# Side-chain substitutions in a nanobody against acylphosphatase

The target is an acylphosphatase from the Parcubacteria group, or possibly one domain of it. The binding site spans β-strands and a neighboring helix.

Target sequence: MPRAHSKVALRVVRNDESRVRFPVSPQKMPKHLNILISGAVQGVFFRAHAKKKADELGITGFVMNQRDRRVYIEAEGPAGALQQLVDWCKEGPDSAEVSSVEIKEGKVVNFSDFQIKY

Starting nanobody: EVQLVESGGGLVQPGGSLRLSCAASGRTSSISAMGWFRQAPGKGRELVASIYTSIGLTYYPDSVEGRFTISRDNAKRMVYLQMNSLRAEDTAVYYCAAGKEYRINGEFDYWGQGTQVTVSS

Predicted complex (target, then binder):
Amino acid sequence: MPRAHSKVALRVVRNDESRVRFPVSPQKMPKHLNILISGAVQGVFFRAHAKKKADELGITGFVMNQRDRRVYIEAEGPAGALQQLVDWCKEGPDSAEVSSVEIKEGKVVNFSDFQIKY
Amino acid sequence: EVQLVESGGGLVQPGGSLRLSCAASGRTSSISAMGWFRQAPGKGRELVASIYTSIGLTYYPDSVEGRFTISRDNAKRMVYLQMNSLRAEDTAVYYCAAGKEYRINGEFDYWGQGTQVTVSS
């Protein structure tokens, strides 16, 4: 039985300012980020670690090395998961030296998994 | 053209709290990021918080993480910095900044004139 991406509940956006720091939000609409990572980031297993992190977070998309020695990620998922991925990208794997992370929101294209592209 | 005006600075005892506010005006439609920087006497300017406006991604350096919180109200074109557990080394002029692009460690395009925060007993 296939699982469709279905609406679990329709709920009021905006919002409860009670003890919970976040309002009860609608079923998360995925966001799309284009992430460009600069530094000593190629040849340090960045892509493999990024895939592992994205899979743990339920994020879809891809990661690839760029000709100018940067690492490029397109990532789709809930905003909270994307925050965790971005936080990880700031540091990268132990052998990486990340100097900057540039982020731009893009249109959702609905990737089915997270892949390493060559 | 964007104008940024800070408020909320002042004198506070160690361990205390302050909340800074930044009002943005002008042609703000191109702004994708906002942040707070500080500059202590004789030191360089350093980022203390930033936020990507459309989806609320945040960044904090280790020196303030857990103590400072950036937040925003898009409808009012405001950004805030809640500063808790203040220490003497937090004494600085605090600047609001805005950028057309979001780079976690990058430059911002527009700057406020600053508000003084002094932490002393």

All structures and binding effects described here are computed predictions, not experimental findings. Numbering is sequential along each chain and follows no antibody scheme. Residues belong to the binder unless identified as the target's.

Two binder loops form the starting interface. CDR2 reaches across the target's strands to its helix, while CDR3 pairs with a target strand through backbone hydrogen bonds. Each variant is made from and compared with the baseline, the best design so far, and its substitutions are kept only if it becomes the new baseline.

## Glycine 56 to threonine and tyrosine 102 to phenylalanine

The first variant enlarges Gly56, which grazes target Gln83, and removes the hydroxyl from Tyr102, which lies against target Ile103 and pairs with its backbone. It is expected to bind far more weakly than the baseline. No reliable binding geometry emerges, and the effects of the two substitutions cannot be separated.

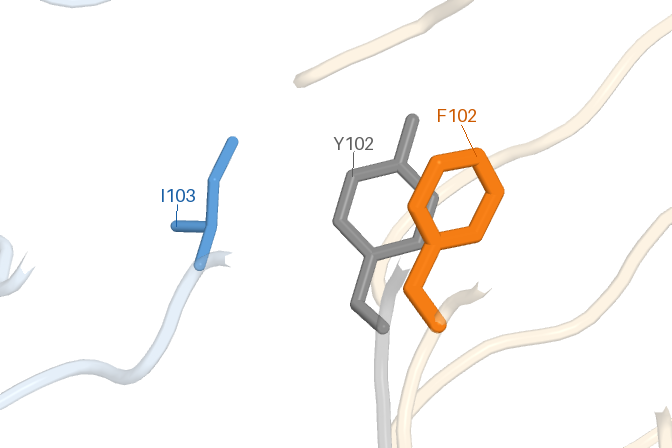
Tyrosine 102 to phenylalanine, overlaid on the baseline pose beside target Ile103, with the old side chain gray, the new one orange and the target blue. The close-ups each come from a single predicted structure, whose polar contacts are dashed; only those that persist from model to model count as bonds in the text.

## Glycine 56 to threonine and leucine 57 to tyrosine

Threonine 56 now accompanies a tyrosine in place of Leu57, which nestles among target Leu33, Gln83 and Ile103. Predicted affinity decreases sharply relative to the baseline. The binder's placement becomes uncertain. Enlarging adjacent residues may crowd CDR2, although either substitution could be responsible.

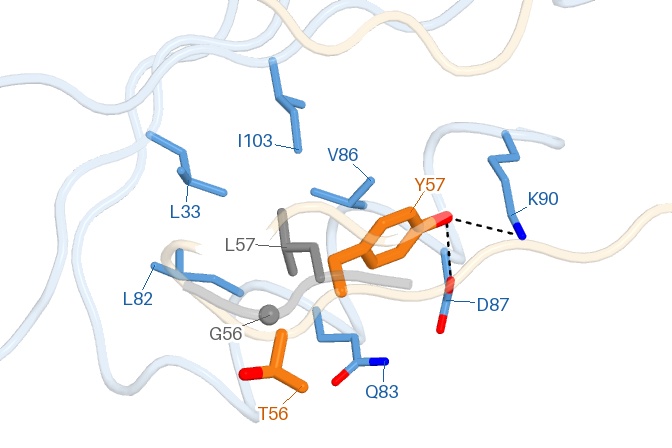
Glycine 56 to threonine and leucine 57 to tyrosine, near target Leu33, Gln83 and Ile103.

## Tyrosine 52 to isoleucine and arginine 103 to valine

Tyr52 in CDR2 covers target Ile103, Lys104 and Glu105, hydrogen-bonding to the backbone of the last. Arg103 in CDR3 forms a salt bridge with target Glu102. If both were replaced by these branched hydrophobic residues, binding would probably be severely compromised. The variant has no dependable pose, and this comparison alone cannot show which loss matters.

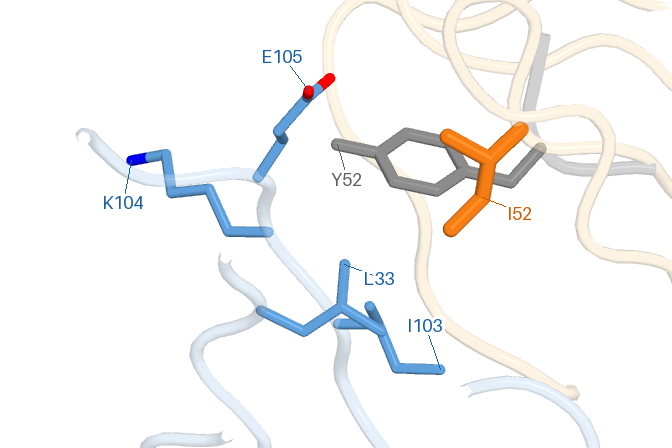
Tyrosine 52 to isoleucine, with target Leu33, Ile103, Lys104 and Glu105.

## Tyrosine 102 to aspartate

Aspartate puts a short, charged side chain where Tyr102 rests on target Ile103. The result is likely a much poorer binder than the baseline. Its contacts are unresolved, but a carboxylate is plausibly a poor replacement for a ring beside a hydrophobic side chain.

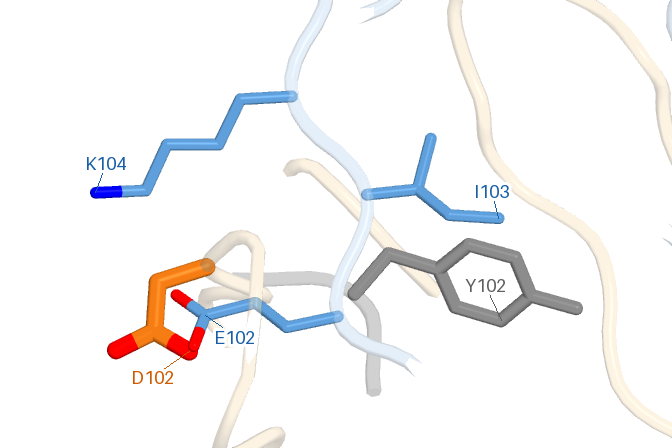
Tyrosine 102 to aspartate, overlaid on the baseline pose near target Glu102, Ile103 and Lys104.

## Tyrosine 52 to alanine and isoleucine 104 to phenylalanine

This variant removes the Tyr52 ring from the target strand and enlarges Ile104, a CDR3 residue that meets target Val101 through packing and backbone pairing. The prediction flags a possible large loss of affinity. No clear pose remains. A cavity at position 52, crowding at 104, or both could account for it.

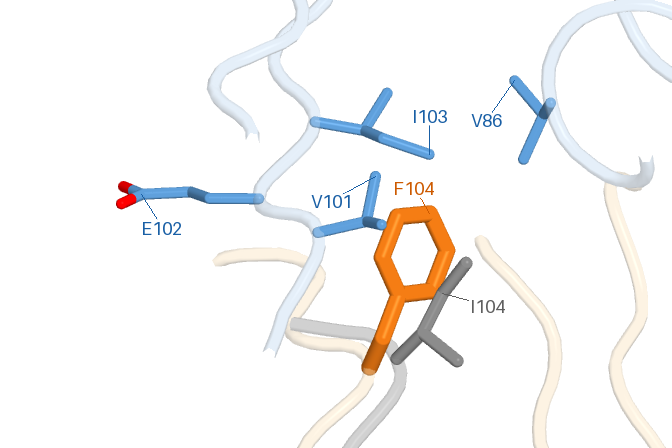
Isoleucine 104 to phenylalanine, overlaid on the baseline pose near target Val86, Val101 and Ile103.

## Arginine 103 to valine

Here valine replaces Arg103, the salt-bridge partner of target Glu102, with no other substitution. In the computed evaluation this helps binding, and the variant becomes the baseline.

Val103 still rests against target Glu102, so the salt bridge appears dispensable. Valine favors an extended backbone and may steady the strand pairing on either side of it. Because the earlier variant with Ile52 and Val103 differs from this one only at position 52, its predicted loss points to the isoleucine.

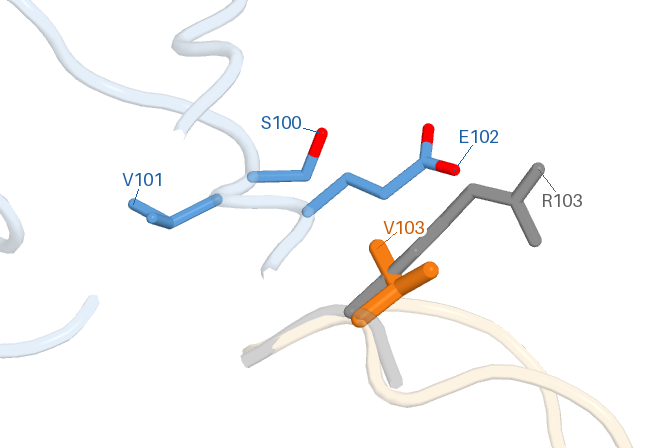
Arginine 103 to valine, with the old binder overlaid on the new pose beside target Ser100, Val101 and Glu102.

## Leucine 57 to tyrosine

With Val103 in place, tyrosine replaces Leu57, which contacts target Leu33, Gln83 and Ile103. This variant is predicted to show weaker binding than the baseline. The binder adopts a different pose, with Tyr57 against target Lys31, Leu33 and Glu105. The ring may not fit the leucine's space while the surrounding binder residues stay as they are.

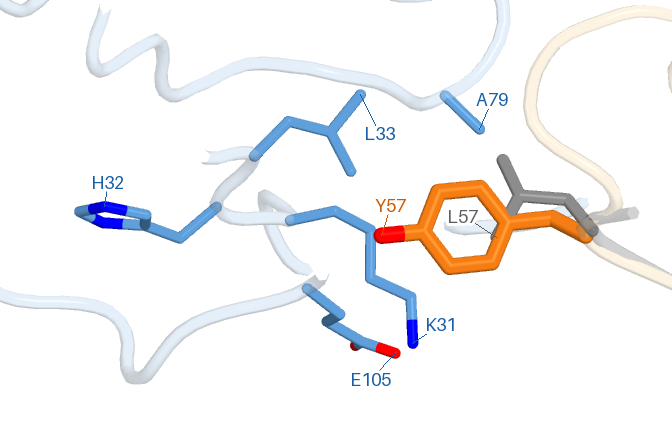
Leucine 57 to tyrosine, with the old binder overlaid on the new pose near target Lys31, Leu33 and Glu105.

## Glutamate 101 to tryptophan

In the baseline, Glu101 of CDR3 lies near the like-charged target Glu102 and forms a salt bridge with target Lys104. With tryptophan here, modelled affinity decreases steeply, and no convincing complex forms. Losing the bridge or adding a bulky ring may cost more than is gained by relieving the repulsion.

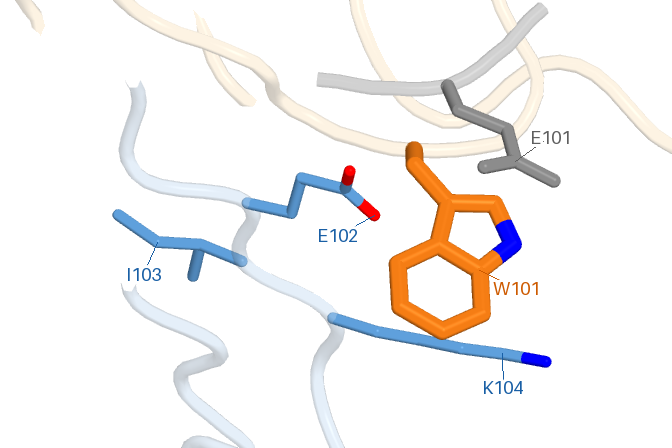
Glutamate 101 to tryptophan, with target Glu102, Ile103 and Lys104.

## Glycine 56 to threonine and leucine 57 to tyrosine, with Val103

This pair returns on the current baseline, altering Gly56 beside target Gln83 and Leu57 between the target's helix and strands. If both substitutions were made, binding would probably be badly compromised. Tyr57 alone retains a pose, whereas this variant has no reliable one, which implicates threonine. The loop may need glycine's small size or backbone freedom.

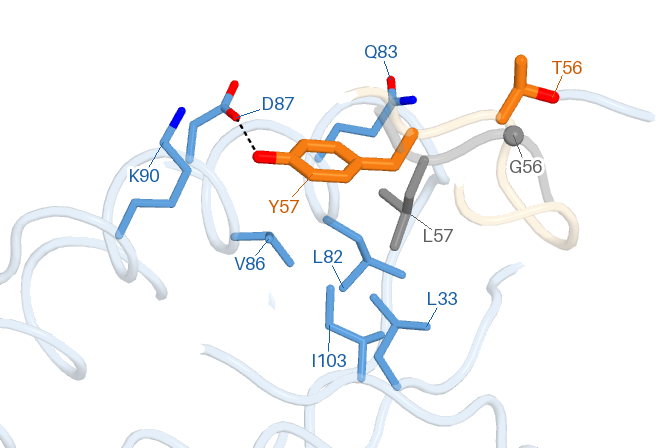
Glycine 56 to threonine and leucine 57 to tyrosine, near target Leu33, Gln83, Asp87 and Ile103.

## Tyrosine 52 to leucine and glutamate 101 to tryptophan

Both replaced residues contact target Lys104, Tyr52 by packing and Glu101 by charge pairing. The double variant is likely a far poorer binder than the baseline, and its orientation is uncertain. Since Trp101 alone produces a large predicted loss, the result says little about Leu52.

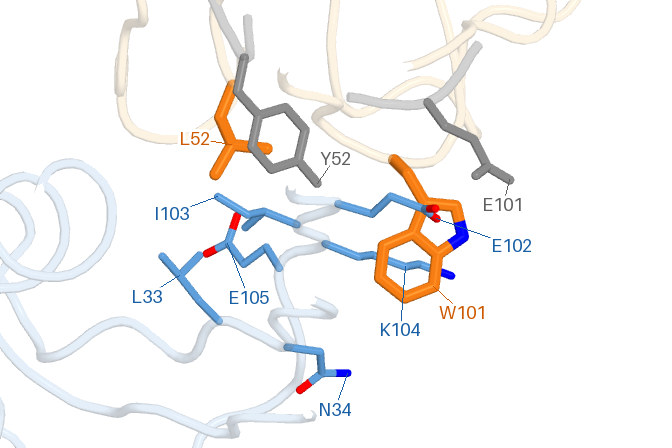
Tyrosine 52 to leucine and glutamate 101 to tryptophan, with target Leu33 and Glu102 through Glu105.

## Leucine 57 to tyrosine and glutamate 101 to tryptophan

Aromatic rings replace Leu57, beside target Leu33 and Gln83, and Glu101, beside target Lys104. The prediction warns of a possible major loss of affinity. No trustworthy contacts emerge. Each substitution is unfavorable alone, and neither appears to compensate for the other.

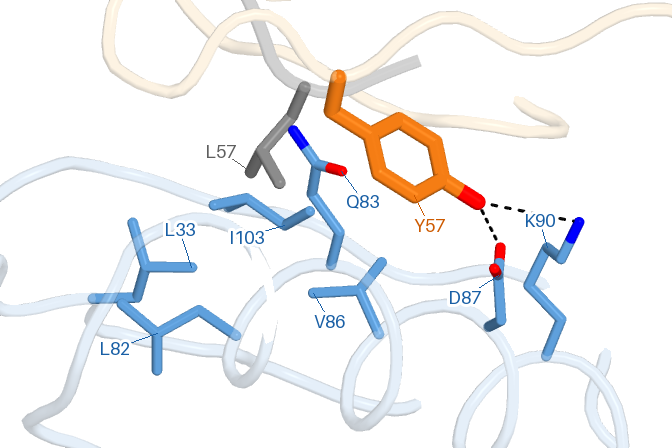
Leucine 57 to tyrosine, with target Leu33, Gln83, Val86 and Asp87.

## Tyrosine 52 to asparagine and isoleucine 104 to alanine

This variant shortens Tyr52, which lies along the target strand, and Ile104, which in this baseline touches target Lys90, Val101 and Ile103. The pair greatly hurts computed binding and leaves the pose undefined. Lost nonpolar surface in both loops is a plausible cause, though the share of each is unknown.

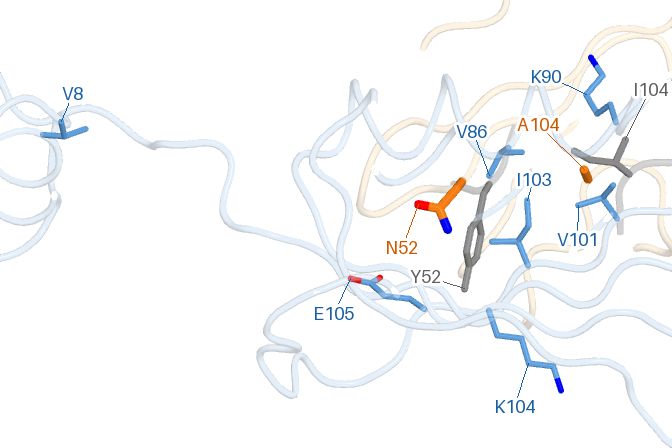
Tyrosine 52 to asparagine and isoleucine 104 to alanine, near target Lys90, Val101, Ile103 and Glu105.

## Threonine 58 to alanine and glutamate 101 to leucine

Alanine replaces Thr58 of CDR2, whose backbone hydrogen-bonds to target Gln83, and leucine replaces Glu101, the partner of target Lys104. The variant is expected to bind much more weakly than the baseline. It cannot be placed with confidence. Alanine could in principle keep a backbone bond, so the missing glutamate is a suspect, but neither substitution is isolated.

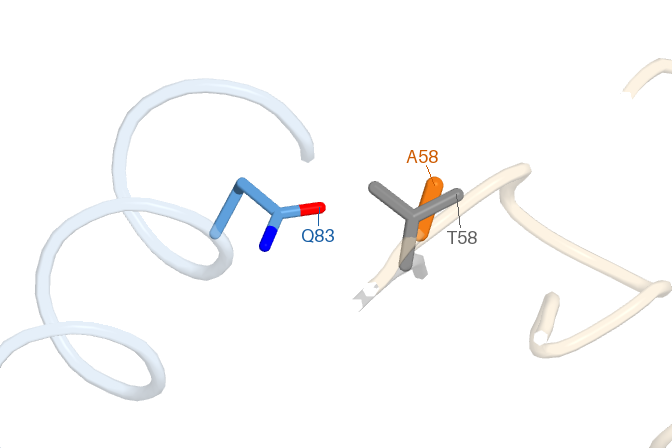
Threonine 58 to alanine, beside target Gln83.

## Phenylalanine 108 to valine

Phe108 lies in CDR3 and makes no lasting contact with the target. After its substitution by valine, expected affinity falls far below the baseline's, with no settled pose. Interface contacts do not explain this. The ring may support the loop's shape from within the nanobody.

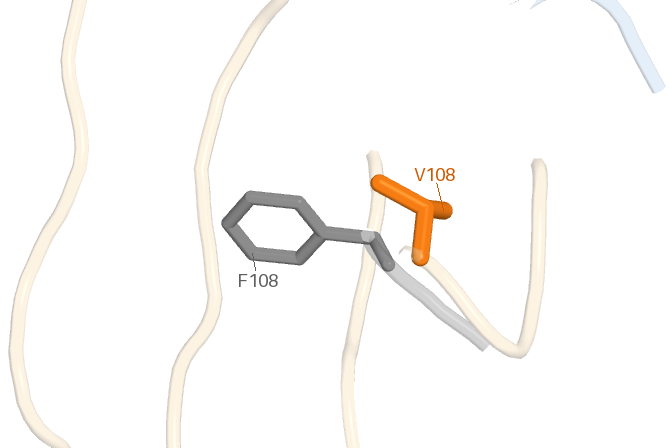
Phenylalanine 108 to valine, overlaid on the baseline pose, with no target residue near enough to draw.

## Tyrosine 102 to valine

Tyr102 both packs and pairs with target Ile103. If valine took its place, binding would probably be greatly impaired. The new contacts are uncertain, but hydrophobicity and a preference for strands seem insufficient here. As with aspartate, the loss may reflect the missing tyrosine side chain's broad packing surface.

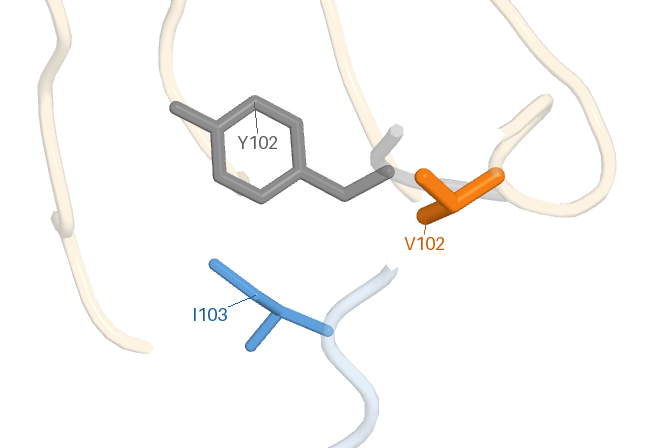
Tyrosine 102 to valine, overlaid on the baseline pose beside target Ile103.

## Tyrosine 52 to leucine and leucine 57 to tyrosine

These substitutions exchange two CDR2 side chains: Tyr52, lying on target Ile103 through Glu105, and Leu57, touching target Leu33, Gln83 and Ile103. The result is likely a better binder than the baseline, and both are carried forward with Val103.

The pose shifts. Leu52 takes over the hydrophobic patch at target Leu33 and Ile103. Tyr57 lies along the helix against target Gln83, Val86 and Asp87, and hydrogen-bonds to target Asp87 and Lys90. Ile55 gains packing with target Ala79 and Leu82, as does Ser54 with target Glu105. In exchange, Thr58 loses its bond to target Gln83, and Tyr59 leaves target Lys90.

Tyr57 is thus unfavorable alongside Tyr52 but part of a favorable pair with Leu52. The smaller residue at 52 may let the loop settle so that the ring at 57 reaches the helix. A substitution's value can depend on its neighbors.

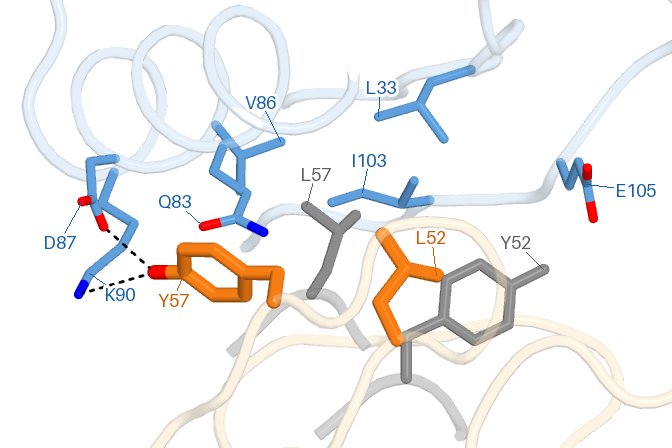
Tyrosine 52 to leucine and leucine 57 to tyrosine, with target Leu33, Gln83, Val86, Asp87, Lys90 and Ile103.

## Tyrosine 57 to glutamine

Glutamine replaces the Tyr57 ring that lies on the helix and bonds to target Asp87 and Lys90. The prediction signals a possible severe loss of affinity, and no credible pose remains. Glutamine can also form hydrogen bonds, but it probably lacks the reach and flat surface that this arrangement uses.

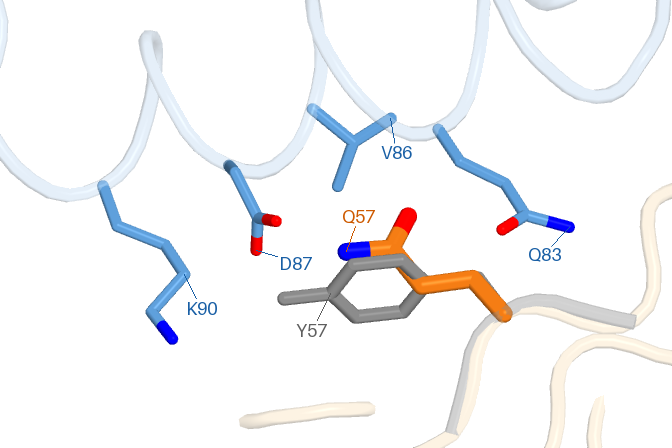
Tyrosine 57 to glutamine, overlaid on the baseline pose near target Gln83, Val86, Asp87 and Lys90.

## Leucine 52 to glutamine

Glutamine introduces an amide where Leu52 meets target Leu33 and Ile103. This greatly hurts modelled binding. Gln52 only brushes target Ile103 and Glu105, and Tyr57 loses its bond to target Lys90. Glu101 trades packing against target Glu102 for a renewed salt bridge with target Lys104. That bridge apparently cannot make up for poor coverage of the hydrophobic patch.

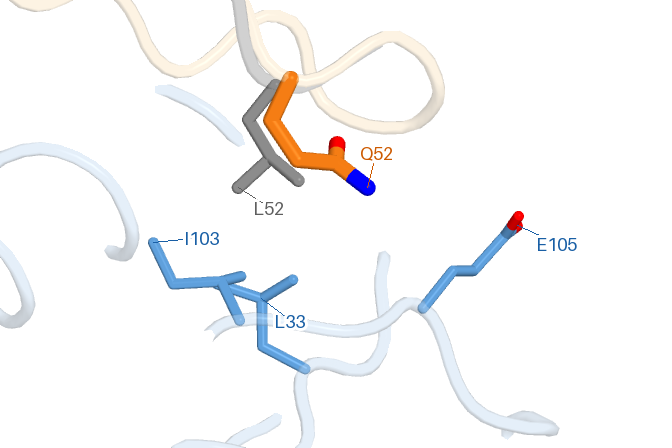
Leucine 52 to glutamine, with target Leu33, Ile103 and Glu105.

## Serine 32 to aspartate

Aspartate replaces Ser32 of CDR1, which only skims target Ile103, Lys104 and Glu105. The variant is predicted to show stronger binding than the baseline, and the substitution is kept.

Asp32 presses against target Lys104, forms a salt bridge with it and hydrogen-bonds to the backbone of target Glu105. Lys100 adds a backbone hydrogen bond to target Lys104. These gains appear to outweigh the nearby negative charge of target Glu105, along with the loss of Tyr57's bond to target Lys90 and of Glu101's packing against target Glu102.

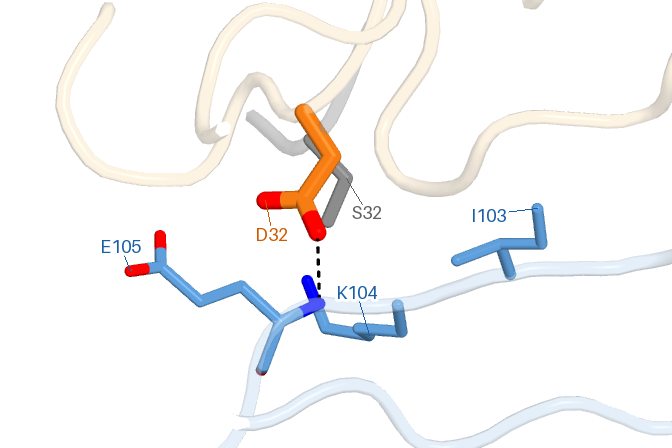
Serine 32 to aspartate, with target Ile103, Lys104 and Glu105.

## Asp32, Leu52, Tyr57 and Val103 together

The best design combines serine 32 to aspartate, tyrosine 52 to leucine, leucine 57 to tyrosine and arginine 103 to valine. It is predicted to bind far better than the starting nanobody, although confidence in its interface is only moderate.

Final sequence: EVQLVESGGGLVQPGGSLRLSCAASGRTSSIDAMGWFRQAPGKGRELVASILTSIGYTYYPDSVEGRFTISRDNAKRMVYLQMNSLRAEDTAVYYCAAGKEYVINGEFDYWGQGTQVTVSS

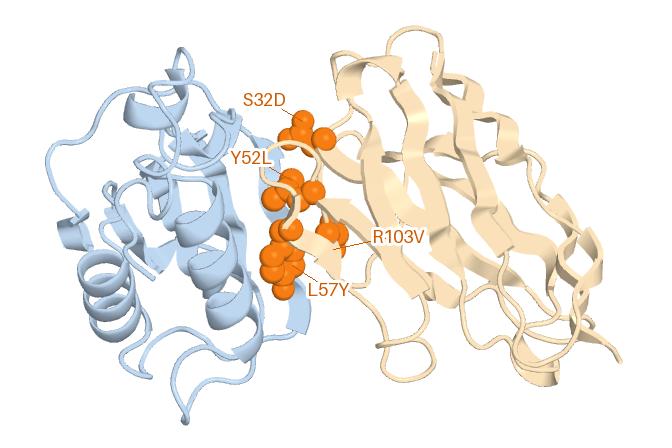
The whole final complex, with the target pale blue, the binder pale orange and the substituted side chains as orange spheres.

The predictions favor a binder that pairs with the target's strand while covering the adjacent hydrophobic patch and helix. In CDR3, Tyr102 and Ile104 supply packing and backbone bonds to target Ile103 and Val101, with valine preferred to arginine between them. In CDR2, the favored combination is nonpolar leucine at 52, on target Leu33 and Ile103, and tyrosine at 57, whose ring lies on the helix and whose hydroxyl can bond to target Asp87. Ile55 spans strand and helix. In CDR1, an acidic residue at 32 complements target Lys104.

The predictions disfavor glutamine at 52 or 57, isoleucine at 52 alongside Leu57, and tyrosines at both positions together. They also argue against aspartate or valine at 102, tryptophan at 101 and valine at 108, even though Phe108 has no steady target contact. Gly56 and Ile104 seem best retained, although their replacements appear only alongside other substitutions.